User: What surface of the target does this minibinder cover?
The target is a LAGLIDADG homing endonuclease domain protein from the Patescibacteria group: MKNKLSAIKRAYLAGFLDGDGSVYVRAKPNDGYRYGFQVAPSIILFQSAKDRSKFEEICSLINLGYIRTRKDGILEYTINKIDSILEFISMVEPFVILKRKQIALMKQILEQKNKIEKEEDFAAMLKLVDSFRELNYSKKRKFRTLTP
The 72-residue starting binder is: DIKEAFEKLKPEVLKLVSEGTRESLLIAYRLIDALYEIAEKSDDEGLLDEFRALWRKFHGALADAVLSEDDE

A model of the two together, with the target as the first chain:
Amino acid sequence: MKNKLSAIKRAYLAGFLDGDGSVYVRAKPNDGYRYGFQVAPSIILFQSAKDRSKFEEICSLINLGYIRTRKDGILEYTINKIDSILEFISMVEPFVILKRKQIALMKQILEQKNKIEKEEDFAAMLKLVDSFRELNYSKKRKFRTLTP
Amino acid sequence: DIKEAFEKLKPEVLKLVSEGTRESLLIAYRLIDALYEIAEKSDDEGLLDEFRALWRKFHGALADAVLSEDDE
Repeated sequence: MKNKLSAIKRAYLAGFLDGDGSVYVRAKPNDGYRYGFQVAPSIILFQSAKDRSKFEEICSLINLGYIRTRKDGILEYTINKIDSILEFISMVEPFVILKRKQIALMKQILEQKNKIEKEEDFAAMLKLVDSFRELNYSKKRKFRTLTP
Repeated sequence: DIKEAFEKLKPEVLKLVSEGTRESLLIAYRLIDALYEIAEKSDDEGLLDEFRALWRKFHGALADAVLSEDDE
């Protein structure tokens, strides 16, 4: 099923991502992979377990990921399949404000991943993955998580 | 003055947020986007703090609208 969400719902989800979400790609060392690394993209939304019922309703609007409960009382809604990540991005990207660069970087990495034919292509993708580090340590006071 | 522009727009955004309708909130979103650019370019931590507070009120109003939204 294609996106049926109203503009107000998409704006809300984008704000949730901006305030309490994570857009990230992890490169995990793994000798079982062709170039020695597993490239694992994810989008995660976080919420307190005390708000579980409301969070589950919101996540059901997305229907692209899964919830798990951390021992510290935080809920995580994780979207980690590439097609699901791209679908979620298409819903929220027009409304995202604070994580626009992270979204663009994620899209760029996923496009590069699809075109890898040789080691040089993989190395270029890893440089893009490393750029998340720079986005997280910008010169501004954004070292703290922006918490709306 | 960039700070003056921010302070003039802030009351308009708060009014739209208080109205809380789908239409008013989507207009507020556009103004919030502009206020973020102003606050970011100013490099003024006080203005960025004002933006964050405004954004939280806006997002809370969005949450209320989504949870009460009938099929549209």

Model: The binder's second and third helices cover the target's helical stretch from Ala7 to Phe16 and its loop from Pro94 to Leu98, a largely nonpolar patch bordered by Lys9 and Arg100. All structures and binding effects here are computed, not measured in a laboratory. Each variant builds on the running best, and its substitutions carry forward only if it takes that place.

User: Binder Leu48, in helix 3, has no lasting contact with the target. Leu48→Ile: good idea or bad idea?

Model: Neither, really. Predicted binding holds steady. Isoleucine also stays clear of the target, and the two similar side chains seem interchangeable here.

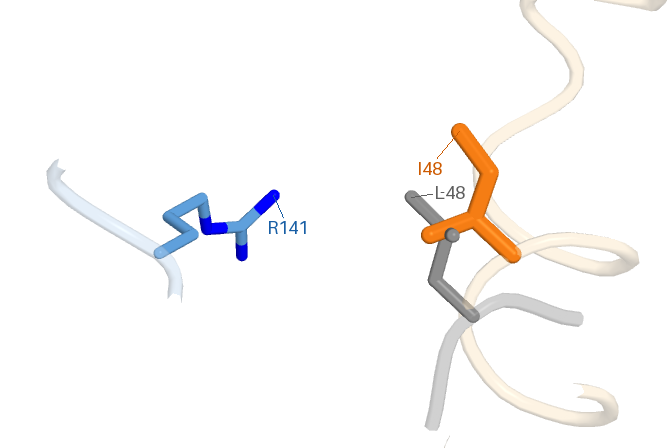
Leu48→Ile near target Arg141, with the old side chain gray, the new one orange and target residues blue. The close-ups each come from a single predicted structure, whose polar contacts are dashed; a bond that most other predictions lack is treated as absent in the text.

User: State how Asp33→Leu, Glu45→Gln and Arg56→Lys together alter the interaction. Asp33 touches target Ile97 and pairs with Arg100, Glu45 pairs with target Arg141, and Arg56 has no stable partner.

Model: The predicted interaction is diminished, and the binder cannot be placed reliably. Removing two salt bridges is a plausible cause, though no single substitution can be blamed.

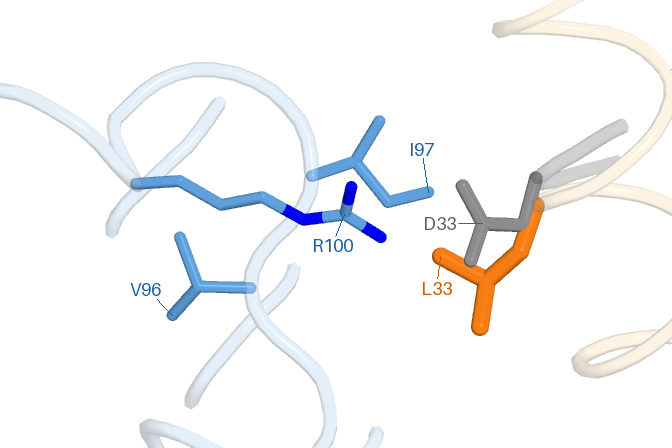
Asp33→Leu with target Val96, Ile97 and Arg100.

User: Should the combination of Arg56→Ser, Ala63→Val and Glu69→Lys be avoided? Ala63 rests against target Tyr12, while Glu69 hydrogen-bonds to target Ser6 and forms a salt bridge with Lys9.

Model: Yes, predicted binding drops sharply, leaving the binder's position uncertain. The new lysine could repel target Lys9, or valine could crowd Tyr12, but this variant cannot separate them.

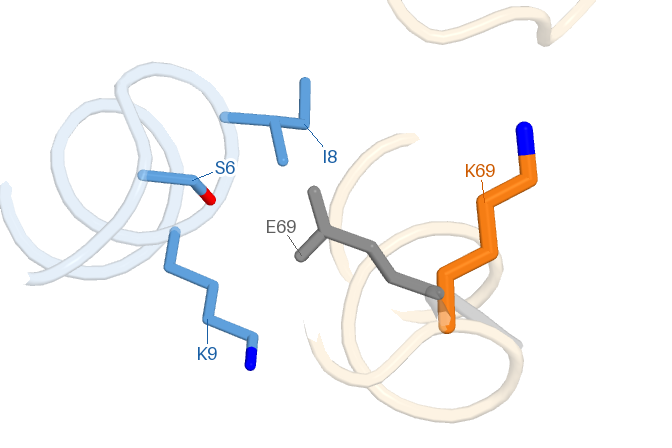
Glu69→Lys with target Ser6, Ile8 and Lys9.

User: How does Glu69→Asp affect recognition? It keeps the charge facing target Ser6 and Lys9 on a shorter side chain.

Model: Predicted recognition looks essentially the same. Aspartate holds neither contact, which suggests these links at the rim contribute little.

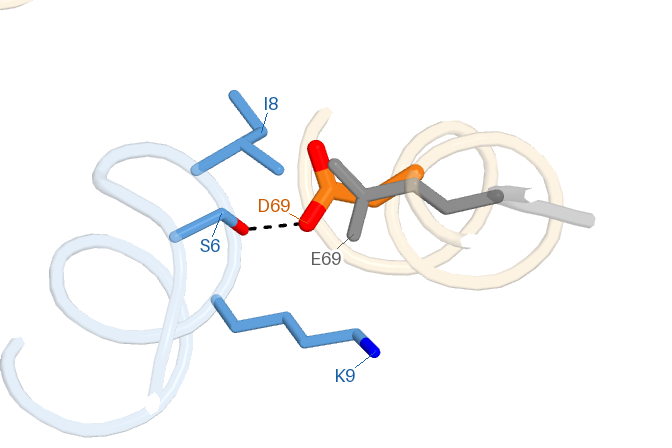
Glu69→Asp with target Ser6, Ile8 and Lys9.

User: Assess whether Tyr36→Leu damages binding. This helix 2 tyrosine lies against target Ile97 and Leu98 and hydrogen-bonds to Lys142.

Model: It does; predicted binding suffers, and no dependable arrangement emerges. Leucine lacks both the hydroxyl and the broad ring, so it may cover the target's loop less well.

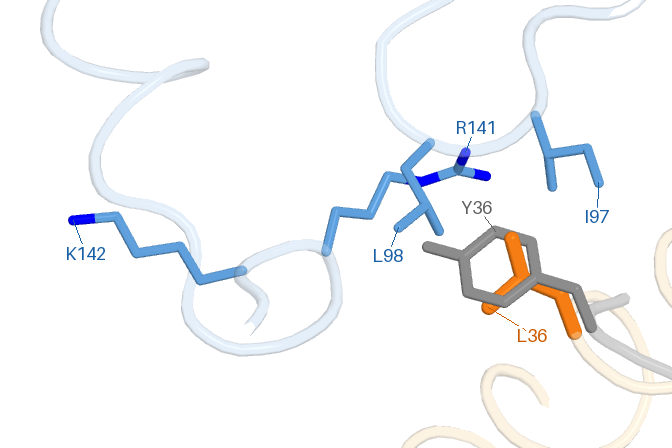
Tyr36→Leu with target Ile97, Leu98, Arg141 and Lys142.

User: In helix 2, Arg22 touches target Ile8, Ile32 grazes Ile97, and Glu40 makes no regular contact. Are Arg22→Gln, Ile32→Ser and Glu40→Arg together a good idea?

Model: A bad idea, by the prediction: binding drops and the docking is uncertain. Serine might weaken the nonpolar face, or arginine might repel nearby positive charges on the target, but the effects are entangled.

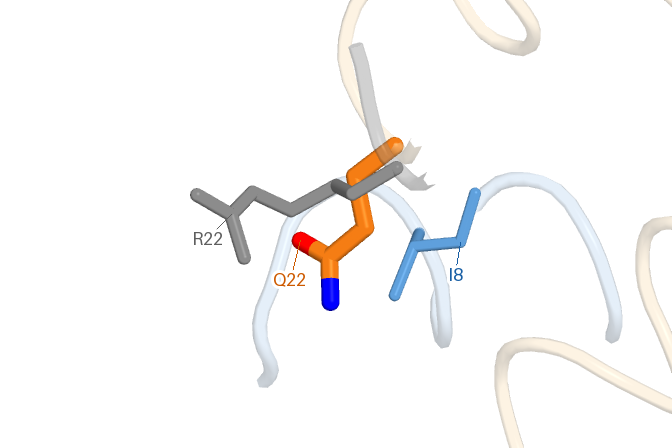
Arg22→Gln with target Ile8.

User: State how Phe51→His alters the interaction. This helix 3 ring has no persistent target contact.

Model: The computed interaction is diminished, with no trustworthy placement. Lost contacts don't explain it; a more polar ring may disturb the binder's own packing.

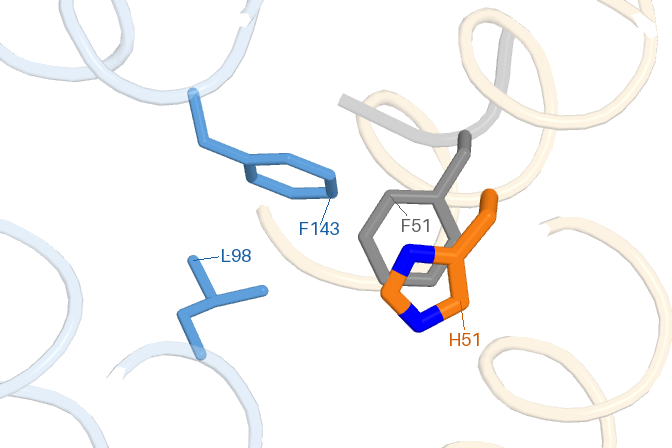
Phe51→His near target Leu98 and Phe143.

User: Should Leu67→Phe be avoided? Leu67, late in helix 3, only brushes target Lys54 and Glu57.

Model: No, it boosts predicted binding and becomes the running best. The ring reaches target Tyr12, Lys54, Glu57 and Ile58, probably filling space that leucine leaves open. Binder Phe51 also meets target Leu98, while binder Glu69 loses its hydrogen bond to Ser6.

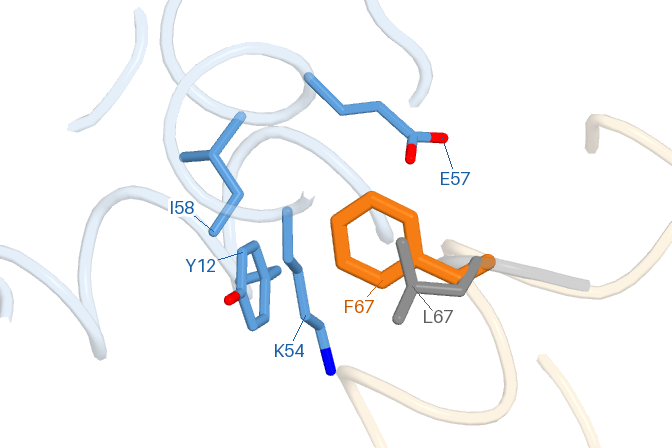
Leu67→Phe with target Tyr12, Lys54, Glu57 and Ile58.

User: Help me understand the effect of Arg22→Ser on recognition. The arginine lies against target Ile8.

Model: Predicted recognition improves, so Ser22 joins Phe67 in the running best. Serine scarcely reaches Ile8, but binder Tyr29 gains a hydrogen bond to target Arg100, and binder Phe51 trades target Leu98 for Phe143. Shedding a long, positive side chain may let the helices settle better against this lysine-rich target.

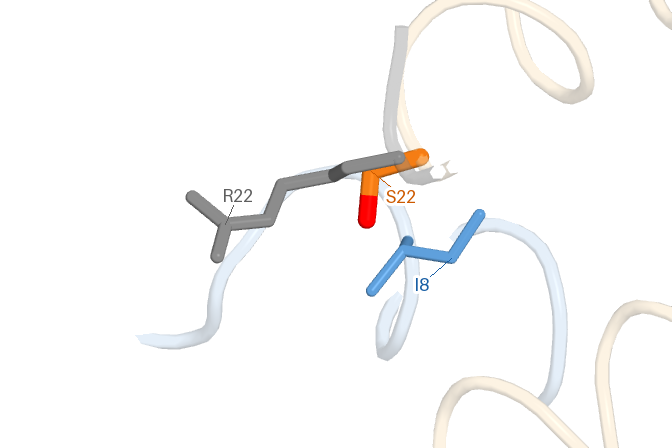
Arg22→Ser with target Ile8.

User: Assess whether Glu40→Gln damages binding. Glu40 has no consistent partner on the target.

Model: It doesn't; computed binding is stable. Glutamine finds no partner either, so the negative charge appears dispensable.

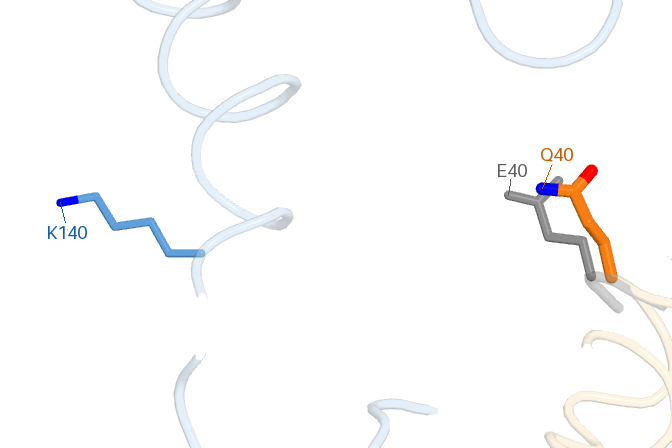
Glu40→Gln near target Lys140.

User: Ala63 sits against target Tyr12. Ala63→Val alone: good idea or bad idea?

Model: Bad idea; predicted binding falls steeply. Valine still touches Tyr12, but the hydrogen bonds from binder His59 to Tyr12's backbone and from binder Tyr29 to target Arg100 disappear. The branched side chain probably props the helix away, which could also explain the earlier variant containing it.

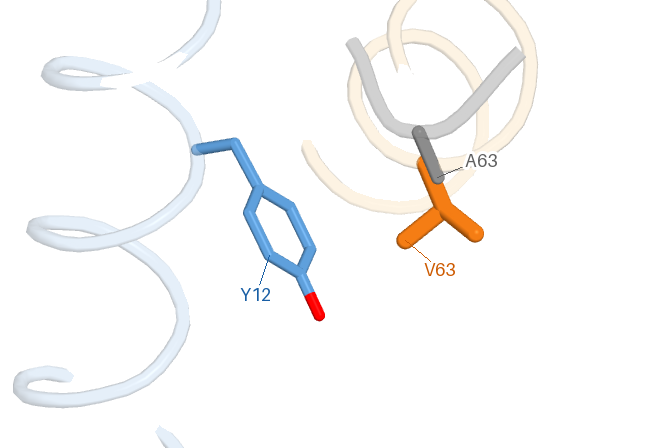
Ala63→Val with target Tyr12.

User: State how Tyr36→Phe, Phe51→Ile and Leu62→Phe together alter the interaction. On the target, Tyr36 touches Ile97 and Leu98, Phe51 touches Phe143, and Leu62 touches Ile8, Ala11 and Tyr12.

Model: The modelled interaction is greatly diminished. Both new phenylalanines keep their predecessors' partners, but Ile51 loses contact, and binder Tyr29 gives up its hydrogen bonds to target Pro94 and Arg100. Crowding at position 62 is one possibility among several.

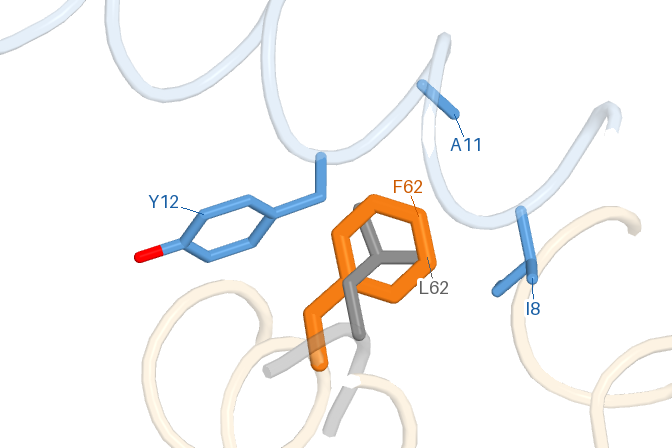
Leu62→Phe with target Ile8, Ala11 and Tyr12.

User: Should Arg56→Lys alone be avoided? Arg56 now skims target Arg144.

Model: Not necessarily; it is predicted to be neutral. Lysine keeps the charge and loses only that marginal contact, which seems to matter little.

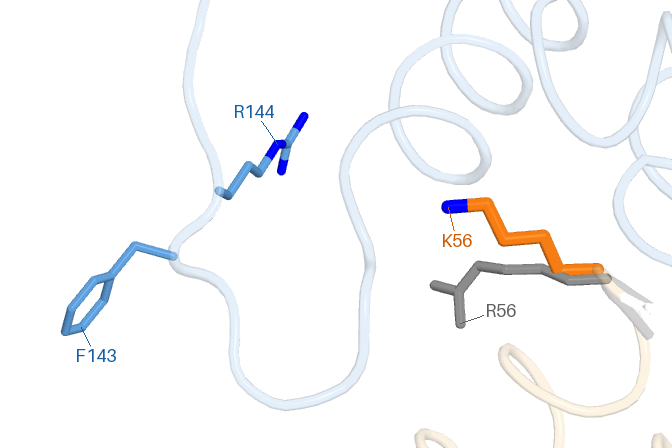
Arg56→Lys near target Phe143 and Arg144.

User: What does Gly60→Lys do to recognition? Gly60, in helix 3, makes no sustained contact with the target.

Model: Recognition looks essentially the same in the prediction. Lysine doesn't engage the target either, and presumably has room in the solvent.

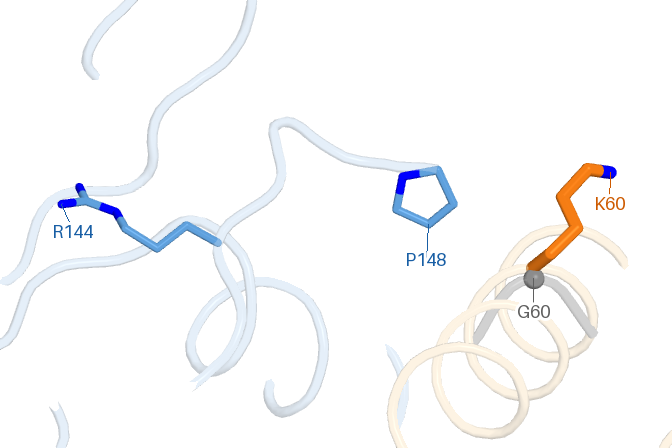
Gly60→Lys near target Arg144 and Pro148.

User: Assess whether Leu62→Phe alone damages binding. Leu62 nestles among target Ile8, Ala11 and Tyr12.

Model: It does; predicted binding suffers badly. The ring touches the same residues, but the binder shifts, and its Tyr29 again loses the bonds to target Pro94 and Arg100. Phenylalanine seems too bulky for this pocket, and could by itself account for the triple variant's decline.

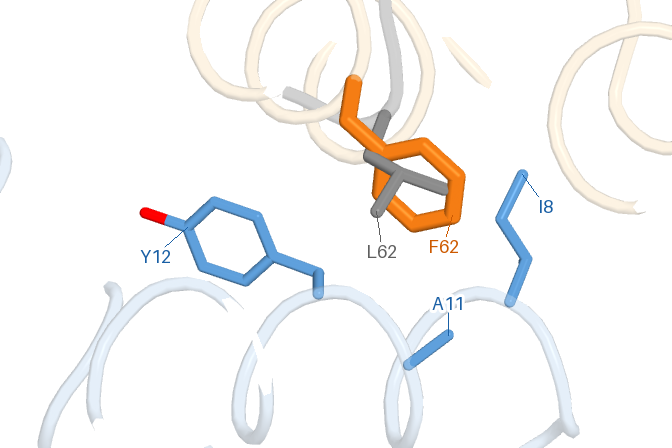
Leu62→Phe with target Ile8, Ala11 and Tyr12.

User: Val66, in helix 3, contacts target Ile8, Lys9 and Tyr12. Val66→Glu: good idea or bad idea?

Model: Bad idea; computed binding drops a long way. Glutamate stays beside Ile8 and Lys9 but loses Tyr12 and forms no salt bridge. Putting an unpaired charge against this nonpolar patch is probably costly.

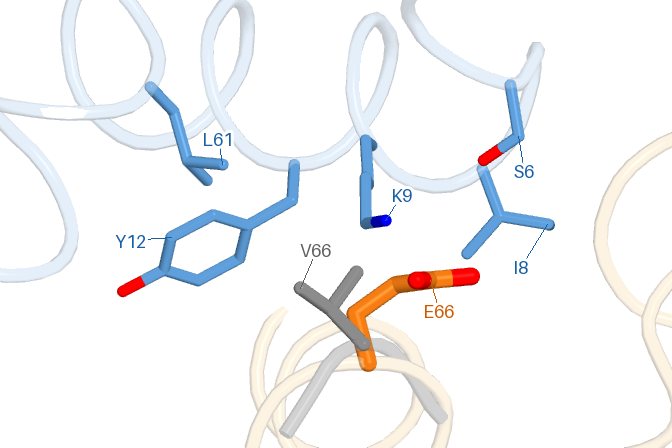
Val66→Glu with target Ser6, Ile8, Lys9, Tyr12 and Leu61.

User: State how Asp33→Ile alters the interaction. Asp33 touches target Ile97 and forms a salt bridge with Arg100.

Model: The predicted interaction is diminished. Isoleucine retains Ile97 but cannot pair with Arg100, and the binder shifts. Binder Glu37 takes up the salt bridge, apparently without making up the loss. Like the earlier variant containing Leu33, this suggests an acid suits the position.

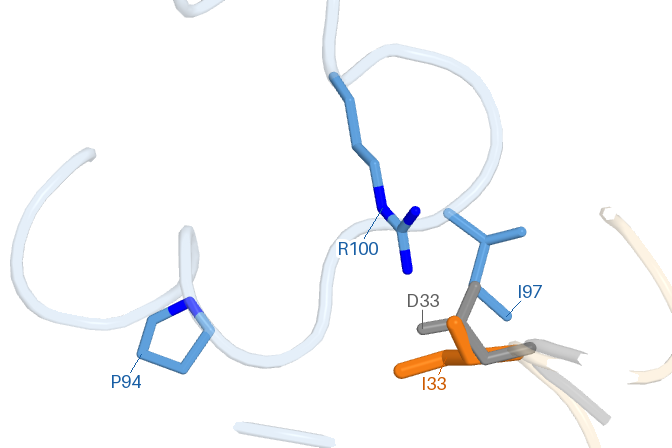
Asp33→Ile with target Pro94, Ile97 and Arg100.

User: Should Leu26→Trp be avoided? This helix 2 leucine touches target Ala7, Ile8 and Phe95.

Model: Yes, predicted binding drops. Tryptophan keeps only Phe95, and binder Leu25 loses target Ile8 too. The large ring probably cannot fit the hollow that leucine occupies.

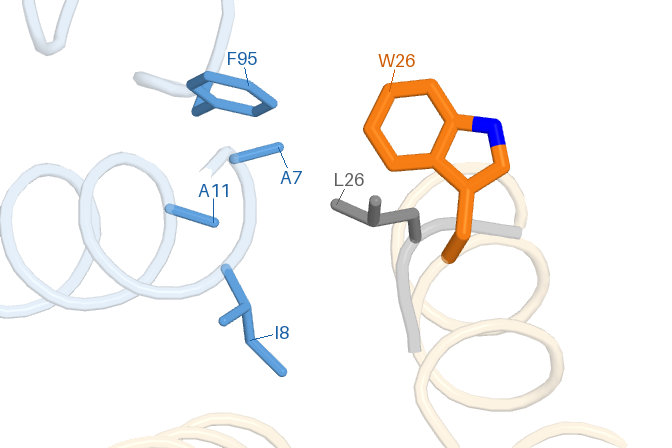
Leu26→Trp with target Ala7, Ile8, Ala11 and Phe95.

User: How do Tyr29→Val, Leu48→Lys and Arg56→Lys together affect recognition? Tyr29 touches target Phe95 and Ile97 and hydrogen-bonds to Arg100 and Pro94's backbone. Leu48 has no partner, and Arg56 just reaches target Arg144.

Model: Predicted recognition improves, making this the running best. Valine keeps only Phe95, and neither lysine engages the target. The binder shifts, bringing its Ser22, Ile32 and Phe51 against target Ile8, Ile97 and Leu98, respectively. A smaller residue at 29 may allow a closer fit, and tyrosine's hydrogen bonds appear dispensable. Still, Val29 and Lys48 are never tested separately, so neither can take the credit.

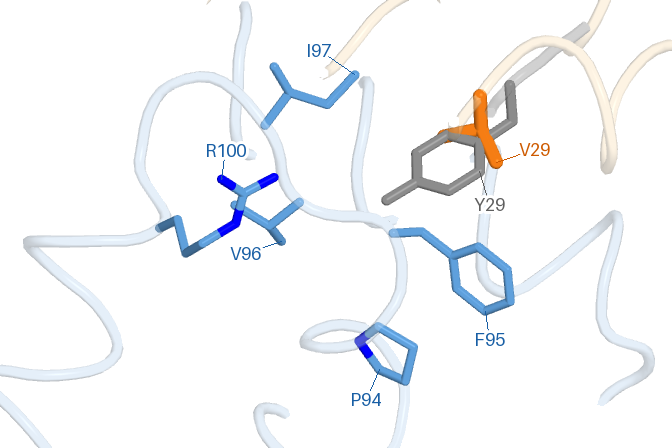
Tyr29→Val with target Pro94, Phe95, Val96, Ile97 and Arg100.

User: Which design is best overall?

Model: That last variant, carrying Arg22→Ser, Tyr29→Val, Leu48→Lys, Arg56→Lys and Leu67→Phe. It is predicted to bind far better than the start, with a confidently modelled interface.
Its sequence is: DIKEAFEKLKPEVLKLVSEGTSESLLIAVRLIDALYEIAEKSDDEGLKDEFRALWKKFHGALADAVFSEDDE

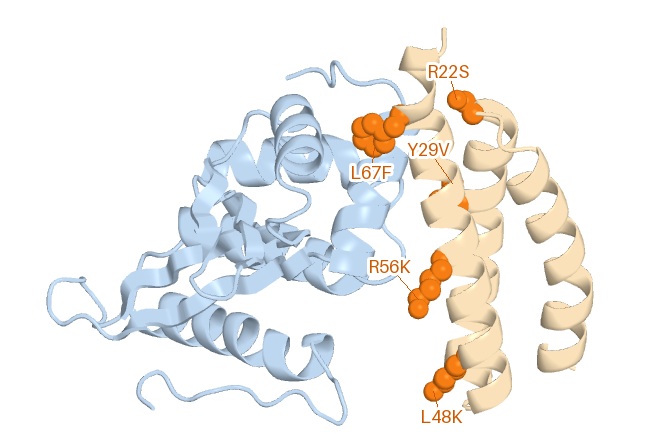
The final complex, with the target pale blue, the binder pale orange and side chains that differ from the start as orange spheres.

User: What does this target want from a binder?

Model: The predictions favor closely fitted nonpolar side chains around target Ile8 and Tyr12: binder Leu26, Leu62 and Val66, a small Ala63, and an aromatic Phe67 reaching toward target Ile58. Binder Trp55 and His59 cover target Gly15, though neither is varied.

Along the target's loop, they favor rings at binder positions 36 and 51, near Ile97 and Leu98, and an acidic Asp33 facing Arg100. Serine is preferred to arginine at binder position 22, and valine works at 29, at least alongside the two new lysines. Binder positions 40, 48, 56, 60 and 69 each tolerate some change.

The predictions argue against extra bulk at 26, 62 or 63, a negative charge at 66, a nonpolar residue at 33, leucine at 36 and histidine at 51. Added size appears to pay where the target leaves room, as it does beside position 67.